Our target is a cupin type-2 domain-containing protein from Alphaproteobacteria. The site we will look at is a surface of beta strands and neighbouring loops, where hydrophobic side chains lie among histidines and charged residues.

Here is the target sequence: MALHHCQSGEVTHLDTIGDAATVTRALARTSSFEAIHLVVRAGHSIPAHHVSGSMTLYCISGHARLEGDVASELRAGDWLFLEPGTPHAVEAMADTSLLLTIMFDDGDERQT

And here is the starting design, a helical minibinder of 74 residues: NNYTEDQRQQIGYIAMILLNAYEQVAEAIEARLAESGLGEGEKRAIFEREMQEHLDELEEFFPEAYPEFRRQLQ

Backbone model:
Amino acid sequence: MALHHCQSGEVTHLDTIGDAATVTRALARTSSFEAIHLVVRAGHSIPAHHVSGSMTLYCISGHARLEGDVASELRAGDWLFLEPGTPHAVEAMADTSLLLTIMFDDGDERQT
Amino acid sequence: NNYTEDQRQQIGYIAMILLNAYEQVAEAIEARLAESGLGEGEKRAIFEREMQEHLDELEEFFPEAYPEFRRQLQ
């Protein structure tokens, strides 16, 4: 069962947090993006951070608060994206399950 | 093993996510064992085994970020 990543075309179901065994895991990584099923239990947070590419967050279940340059809340069904380099922290107000997608920002220095 | 600067930023961020996941799992196991009534030696053995299982899963799912996560974990 435990695979590094989903295969191309493979259907994966992303459940709500049902029990203590639900943990953060990678779904896929390609040359263009990485997708992570992110689990943050109530009272935990992901500290402020940024990445050079765009990213999106989709709340599958729970309630998260984003802090940083934007102040937003996400509940089940809510989606947002962040421009490259946008600082953000994620605070779980309840046990929260999110789909995190990080788009690869091509900063190839060989191209002037 | 030659990562671009963007890849290194991504690896650092994912390693931070793994550290937070590790801490959440450790807390959950400790809470369960505290309610168990088991002896302290038995609790330690279970905790170490279950945490090692979690580490094995993180390495399998996040092979590129895992070394940096372990460095941060110390």

All the structures and outcomes that follow came from computation, and none from experiment. Each candidate was made by changing the running best binder and was then compared with it.

## Candidate 1: Gln9 and Glu59

We begin with Gln9 to Leu and Glu59 to Gln, which left predicted binding essentially unchanged. In the binder's first helix, Gln9 had hydrogen-bonded to the backbone of target Ser52. Leucine's side chain cannot do that, and it rested against target His50 instead. Position 59, in the second helix, made no lasting contact in either form.

The binder also shifted, gaining contacts with target Val23, Thr24 and Ile36 while losing others with His44 and the Arg41 backbone. Perhaps these balanced out. The starting design remained the running best.

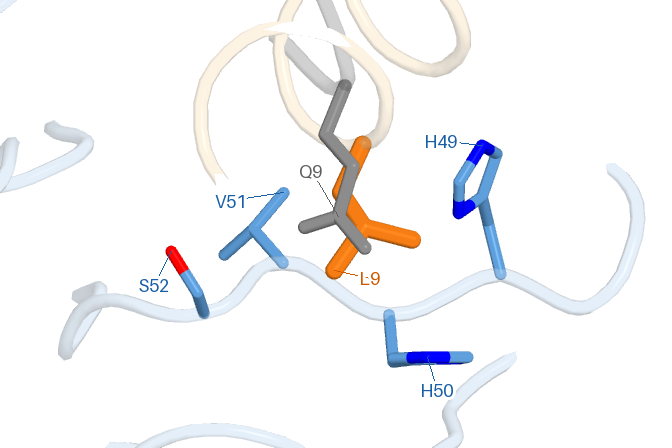
Gln9 to Leu near target His50 and Ser52, with the old side chain in gray, the new one in orange and target residues in blue. Each close-up shows one of several predicted models, with close polar atoms joined by dashes; the text follows the consensus of the predictions, so the two can differ.

## Candidate 2: Asp6 and Phe61

With Asp6 to Ala and Phe61 to Gln, predicted binding was greatly improved. Asp6, in the first helix, had hydrogen-bonded to target Ser52 but sat near the negative charge of target Asp105. Alanine gave up that bond and removed the likely repulsion.

In the second helix, Phe61 had lain against target Leu3, His4 and Arg25. Glutamine kept the Arg25 contact and hydrogen-bonded to the backbone of target Ala26, while its own backbone bonded to target His5. Either change could explain the gain, and both were carried forward.

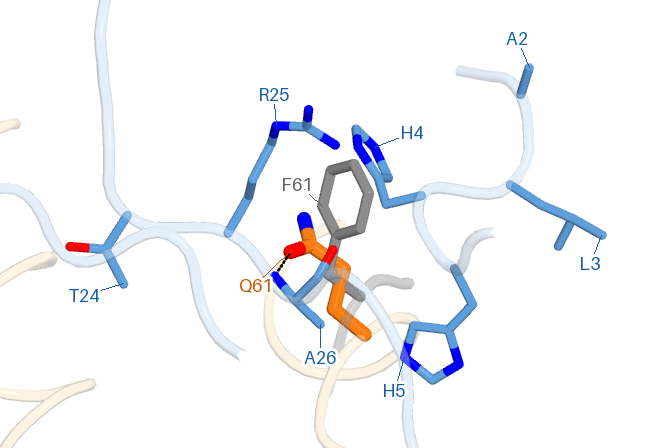
Phe61 to Gln among target Leu3, His4, His5, Arg25 and Ala26.

## Candidate 3: Met16 and Glu64

Next came Met16 to Val with Glu64 to Lys, which scored about level with the running best. On the first helix, valine touched target Pro47 and His49 as methionine had, so a long side chain seemed unnecessary. The binder's loop residue Glu64 had only grazed target Arg29, and lysine put a like charge beside it with no evident net cost. Neither change was kept.

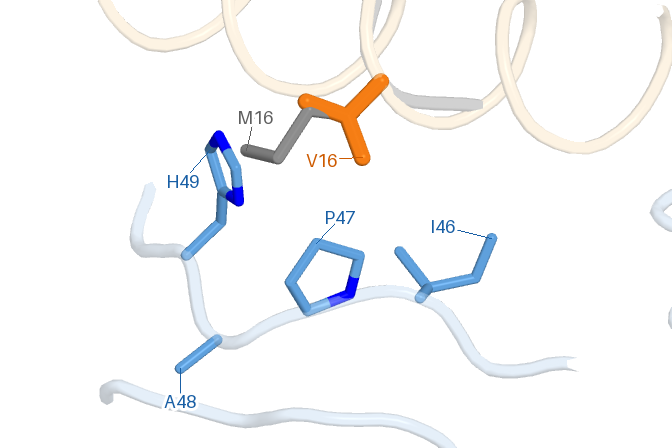
Met16 to Val beside target Pro47 and His49.

## Candidate 4: Phe62

Changing Phe62 to Tyr sharply reduced predicted binding. This phenylalanine, in the loop after the binder's second helix, had nestled against target Arg25, Ala26 and Ile36. Tyrosine kept the first two and added a hydrogen bond to the Ala26 backbone, but lost Ile36. Accommodating the hydroxyl may have drawn the ring off that hydrophobic partner. A new contact between binder Glu57 and target Leu3 did not compensate, and Phe62 stayed.

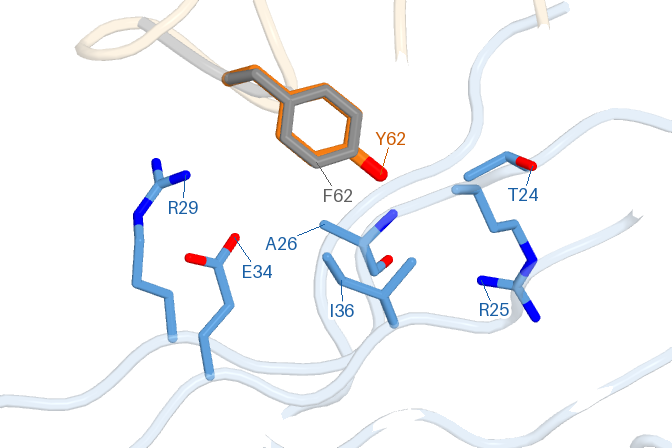
Phe62 to Tyr with target Arg25, Ala26 and Ile36.

## Candidate 5: Phe62 again

Phe62 to Leu scored far below the running best. Leucine held on to target Ala26 but reached neither Arg25 nor Ile36, although binder Ala21 picked up a contact with target Thr24. So hydrophobicity alone was apparently insufficient. Both replacements had lost Ile36, which suggests that the plain phenyl ring had the shape to span this patch. Phenylalanine was again retained.

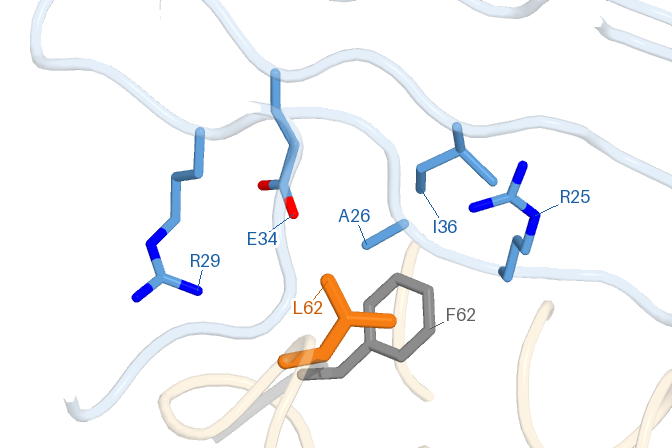
Phe62 to Leu with target Arg25, Ala26 and Ile36.

## Candidate 6: Gln10

Back on the first helix, Gln10 to Arg improved predicted binding. Glutamine had leaned on target Ile102 and Phe104. Arginine preserved those contacts and added salt bridges to target Glu34 and Asp108, despite approaching the positive Arg29. A long hydrocarbon stem with a charged tip plausibly suited a hydrophobic surface edged by acids.

Nearby, binder Thr4 and Ala6 gained contacts with target Gly107, and binder Gln7 with target Asp108. This became the running best.

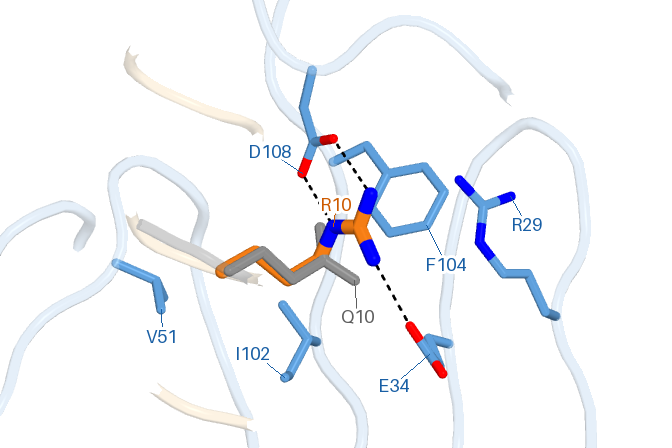
Gln10 to Arg among target Arg29, Glu34, Ile102, Phe104 and Asp108.

## Candidate 7: Tyr13

After Tyr13 to Ala, predicted binding was about the same. From the first helix, tyrosine had touched target Ile46, His49, Val51, Met55 and His88, hydrogen-bonding to both histidines. Alanine touched only His49, and binder Ala6 also came away from target Gly107 and Asp108. The contacts do not explain why so large a loss mattered so little. The running best kept its tyrosine.

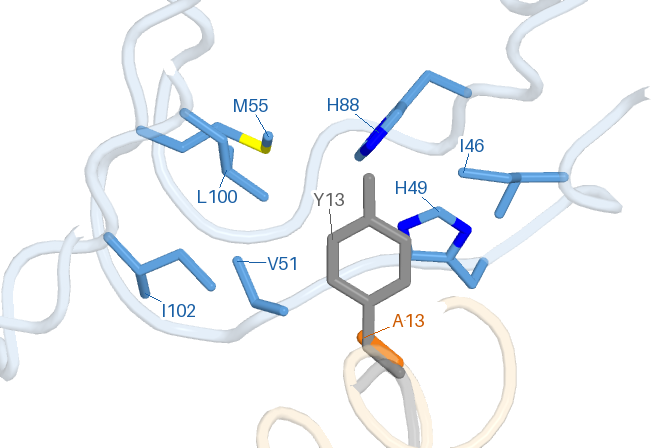
Tyr13 to Ala among target Ile46, His49, Val51, Met55 and His88.

## Candidate 8: Glu60

In the second helix, Glu60 to Tyr was expected neither to help nor to hurt. Glutamate had touched and hydrogen-bonded to target His4, whereas tyrosine lay against target Ala2. Binder Glu57 also gained contacts with target Ala2 and the Leu3 backbone. One hold on the target's N-terminal segment seems to have replaced another, and the change was not adopted.

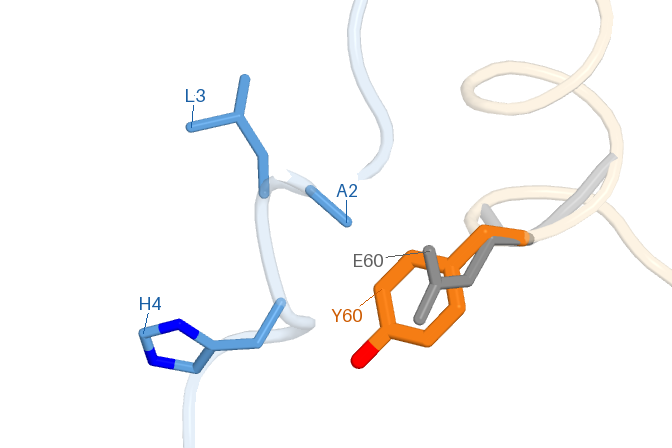
Glu60 to Tyr beside target Ala2, Leu3 and His4.

## Candidate 9: Thr4 and Phe62

Pairing Thr4 to Tyr with Phe62 to Leu greatly reduced predicted binding. Thr4, in the binder's opening loop, had hydrogen-bonded to the backbone of target Gly107. Tyrosine found no stable partner, and neighbouring binder residues lost their contacts with target Gly107 and Asp108. Leu62 again reached only target Ala26.

Because the leucine had already caused a large drop alone, we cannot say what Tyr4 contributed. Both changes were dropped.

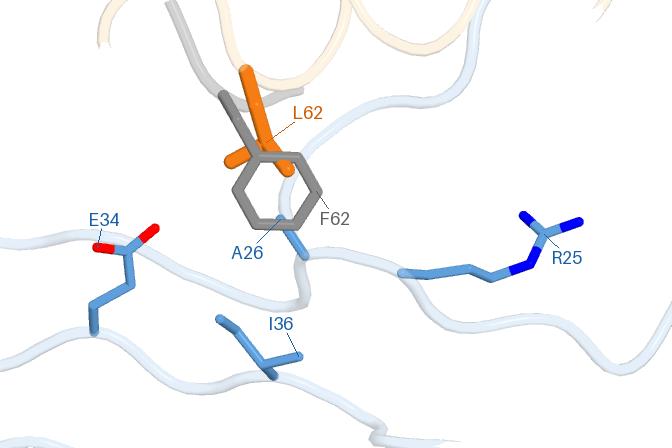
Phe62 to Leu near target Arg25, Ala26, Glu34 and Ile36.

## Candidate 10: Ala6 and Gln9

Ala6 to Tyr together with Gln9 to Tyr was expected to hurt binding. Tyr6 still touched target Gly107 and Asp108 and added Ser52. Tyr9 rested on target His50, giving up hydrogen bonds to His49 and Ser52. Meanwhile, binder Thr4 lost its bond to target Gly107, and binder Gln7 its contact with target Asp108. The added bulk may have unsettled this end of the helix, and the running best stood.

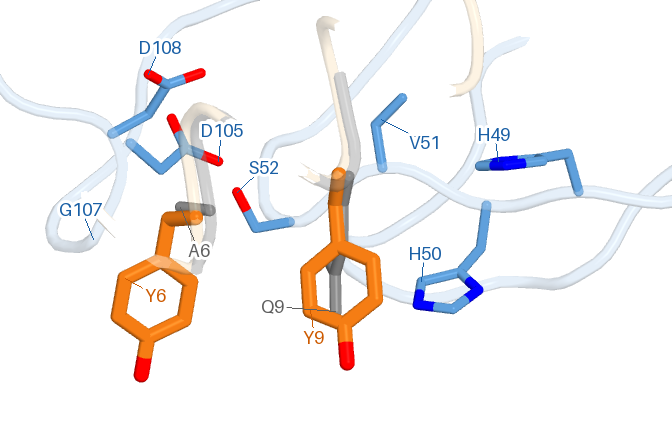
Ala6 to Tyr and Gln9 to Tyr near target His50, Ser52, Gly107 and Asp108.

## Candidate 11: Glu60 again

Glu60 to Asn left predicted binding effectively unchanged. Asparagine touched and hydrogen-bonded to target His4 just as glutamate had, suggesting that this contact needed no negative charge. Elsewhere, binder Ala6 lost touch with target Asp108. Glu60 was retained.

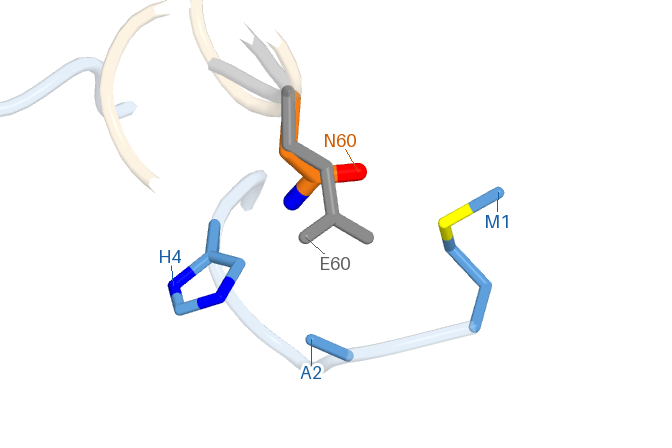
Glu60 to Asn beside target Met1, Ala2 and His4.

## Candidate 12: Met16

Met16 to Ser scored above the running best. Methionine had lain against target Pro47 and His49. Serine kept the proline contact and hydrogen-bonded to the histidine. Valine, earlier, had offered no such bond, so the hydroxyl may have mattered more than the smaller size.

Binder Gln9 also gained a hydrogen bond to target His50, and binder Asn20 traded one with the target's Ser45 backbone for one with His44. Ser16 was carried forward.

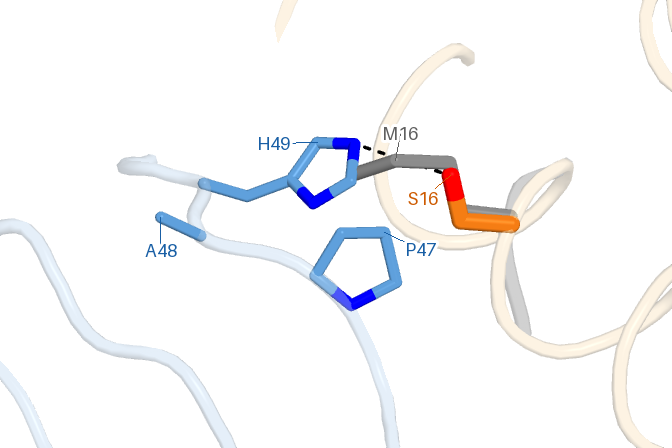
Met16 to Ser beside target Pro47, Ala48 and His49.

## Candidate 13: Ile14 and Gln24

With Ile14 to Met and Gln24 to Tyr, both in the first helix, predicted binding was reduced. Methionine kept isoleucine's contact with target Ile36 but lost Ile102. Gln24 had hydrogen-bonded to the backbone of target Val39 and Arg41, a role that suits an amide able to both donate and accept. Tyrosine still touched Arg41 but bonded to the backbone of target Ala20 instead, and binder Asn20 lost its bond to target His44. Either change could have been responsible, and neither was kept.

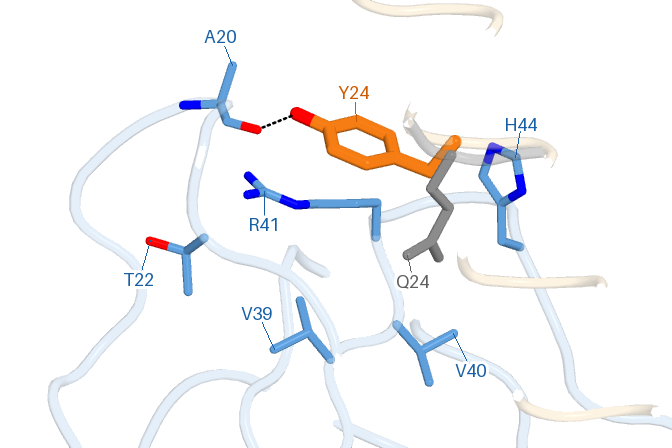
Gln24 to Tyr among target Ala20, Val39, Val40, Arg41 and His44.

## Candidate 14: Arg10 and Ser16

Arg10 to Val with Ser16 to Trp scored far below the running best. Valine touched target Val51 and Ile102, but lost Phe104 and the salt bridge to Glu34. Tryptophan lay against target Pro47 and His49 without serine's hydrogen bond. Polar interactions associated with two earlier gains had gone at once, which probably explains the size of the drop. Arg10 and Ser16 stayed.

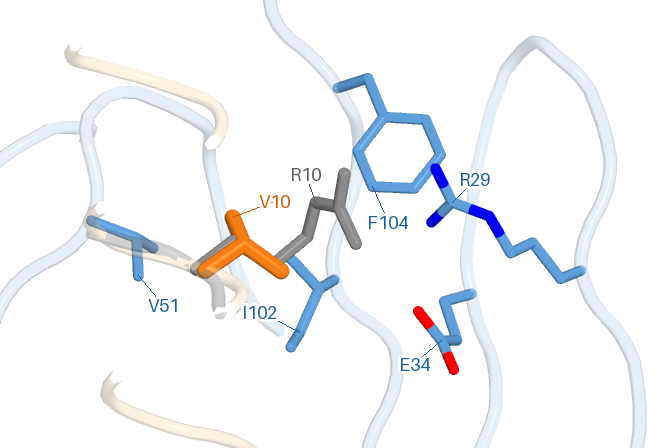
Arg10 to Val among target Glu34, Val51, Ile102 and Phe104.

## Candidate 15: Gln9

On its own, Gln9 to Tyr made no appreciable difference to predicted binding. Hydrogen bonds to target His50 and the Ser52 backbone gave way to packing against His50. Binder Glu60 regained target His4, while binder Tyr13 and Ile14 lost target Ile102. The change was not kept.

This points toward Tyr6 as the trouble in candidate 10, although the running best had changed in between.

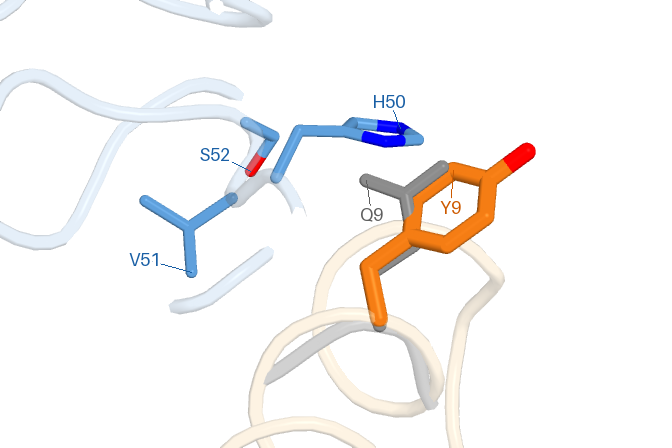
Gln9 to Tyr beside target His50, Val51 and Ser52.

## Candidate 16: Arg10 and Glu64

Combining Arg10 to Gln with Glu64 to Arg reduced predicted binding. Glutamine kept target Phe104 but lost Ile102 and the salt bridge to Glu34. Binder Glu64 by now formed a salt bridge with target Arg29, and arginine replaced that attraction with a like charge.

Since candidate 6 had isolated the benefit of Arg10, and candidate 3 had tolerated a positive residue at 64, position 10 was the likelier cause. Both changes were set aside.

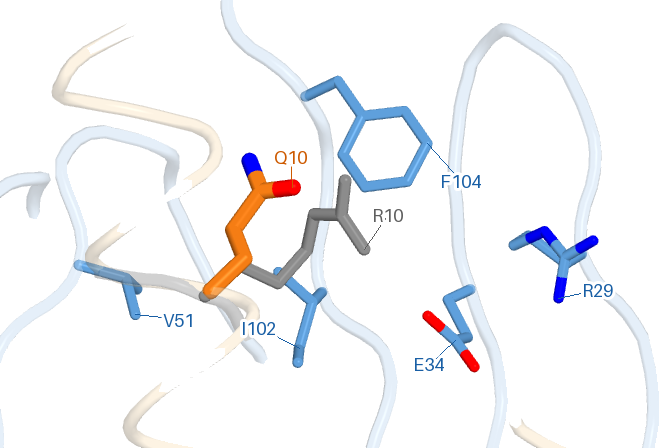
Arg10 to Gln among target Arg29, Glu34, Ile102 and Phe104.

## Candidate 17: Ala6 and Glu64

Ala6 to Met with Glu64 to Asp scored below the running best. Alanine had touched target Asp108, whereas methionine lay against target Ser52. Aspartate kept the salt bridge to target Arg29 and no longer sat close to Glu34. That makes bulk at position 6 a reasonable suspect, though it was never tested alone. Neither change was adopted.

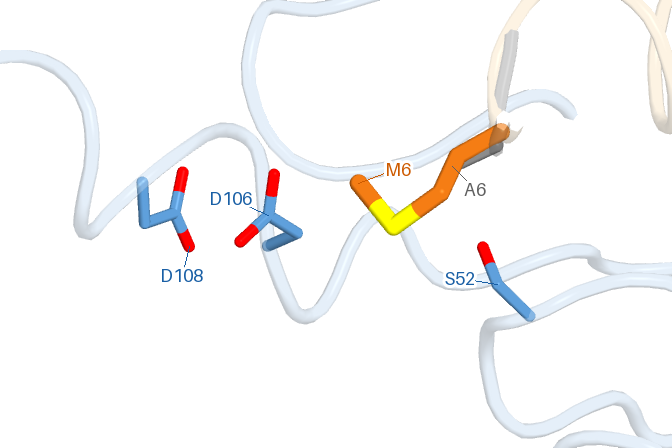
Ala6 to Met near target Ser52, Asp106 and Asp108.

## What this target wants

The overall best was candidate 12, which carried Asp6 to Ala, Gln10 to Arg, Met16 to Ser and Phe61 to Gln. Its interface was modelled with confidence, and its predicted binding was greatly improved over the start.

Here is its sequence: NNYTEAQRQRIGYIASILLNAYEQVAEAIEARLAESGLGEGEKRAIFEREMQEHLDELEEQFPEAYPEFRRQLQ

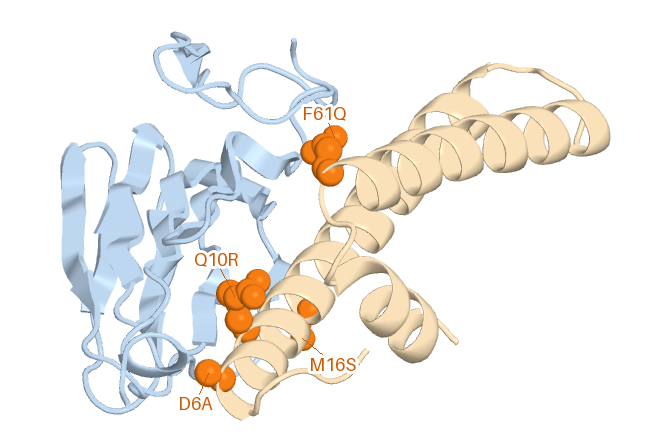
The whole final complex, with the target in pale blue, the binder in pale orange and side chains that differ from the start as orange spheres.

So what should we take away? The clearest evidence came from single changes. The predictions favored phenylalanine at binder position 62, spanning target Arg25, Ala26 and Ile36. They favored arginine at 10, lying across target Ile102 and Phe104 and pairing with Glu34, and serine at 16, hydrogen-bonding to target His49.

With less certainty, because the changes came in pairs, they favored a small uncharged residue at 6, isoleucine at 14, and glutamines at 24 and 61 that bond to the target's backbone. Positions 9, 13, 59 and 60 tolerated the replacements tried, even though Tyr13 looked central to the interface. Position 64 was never varied alone.

What the predictions argued against was tyrosine or leucine at 62, giving up the arginine at 10 and, more tentatively, an acidic or bulky side chain at 6.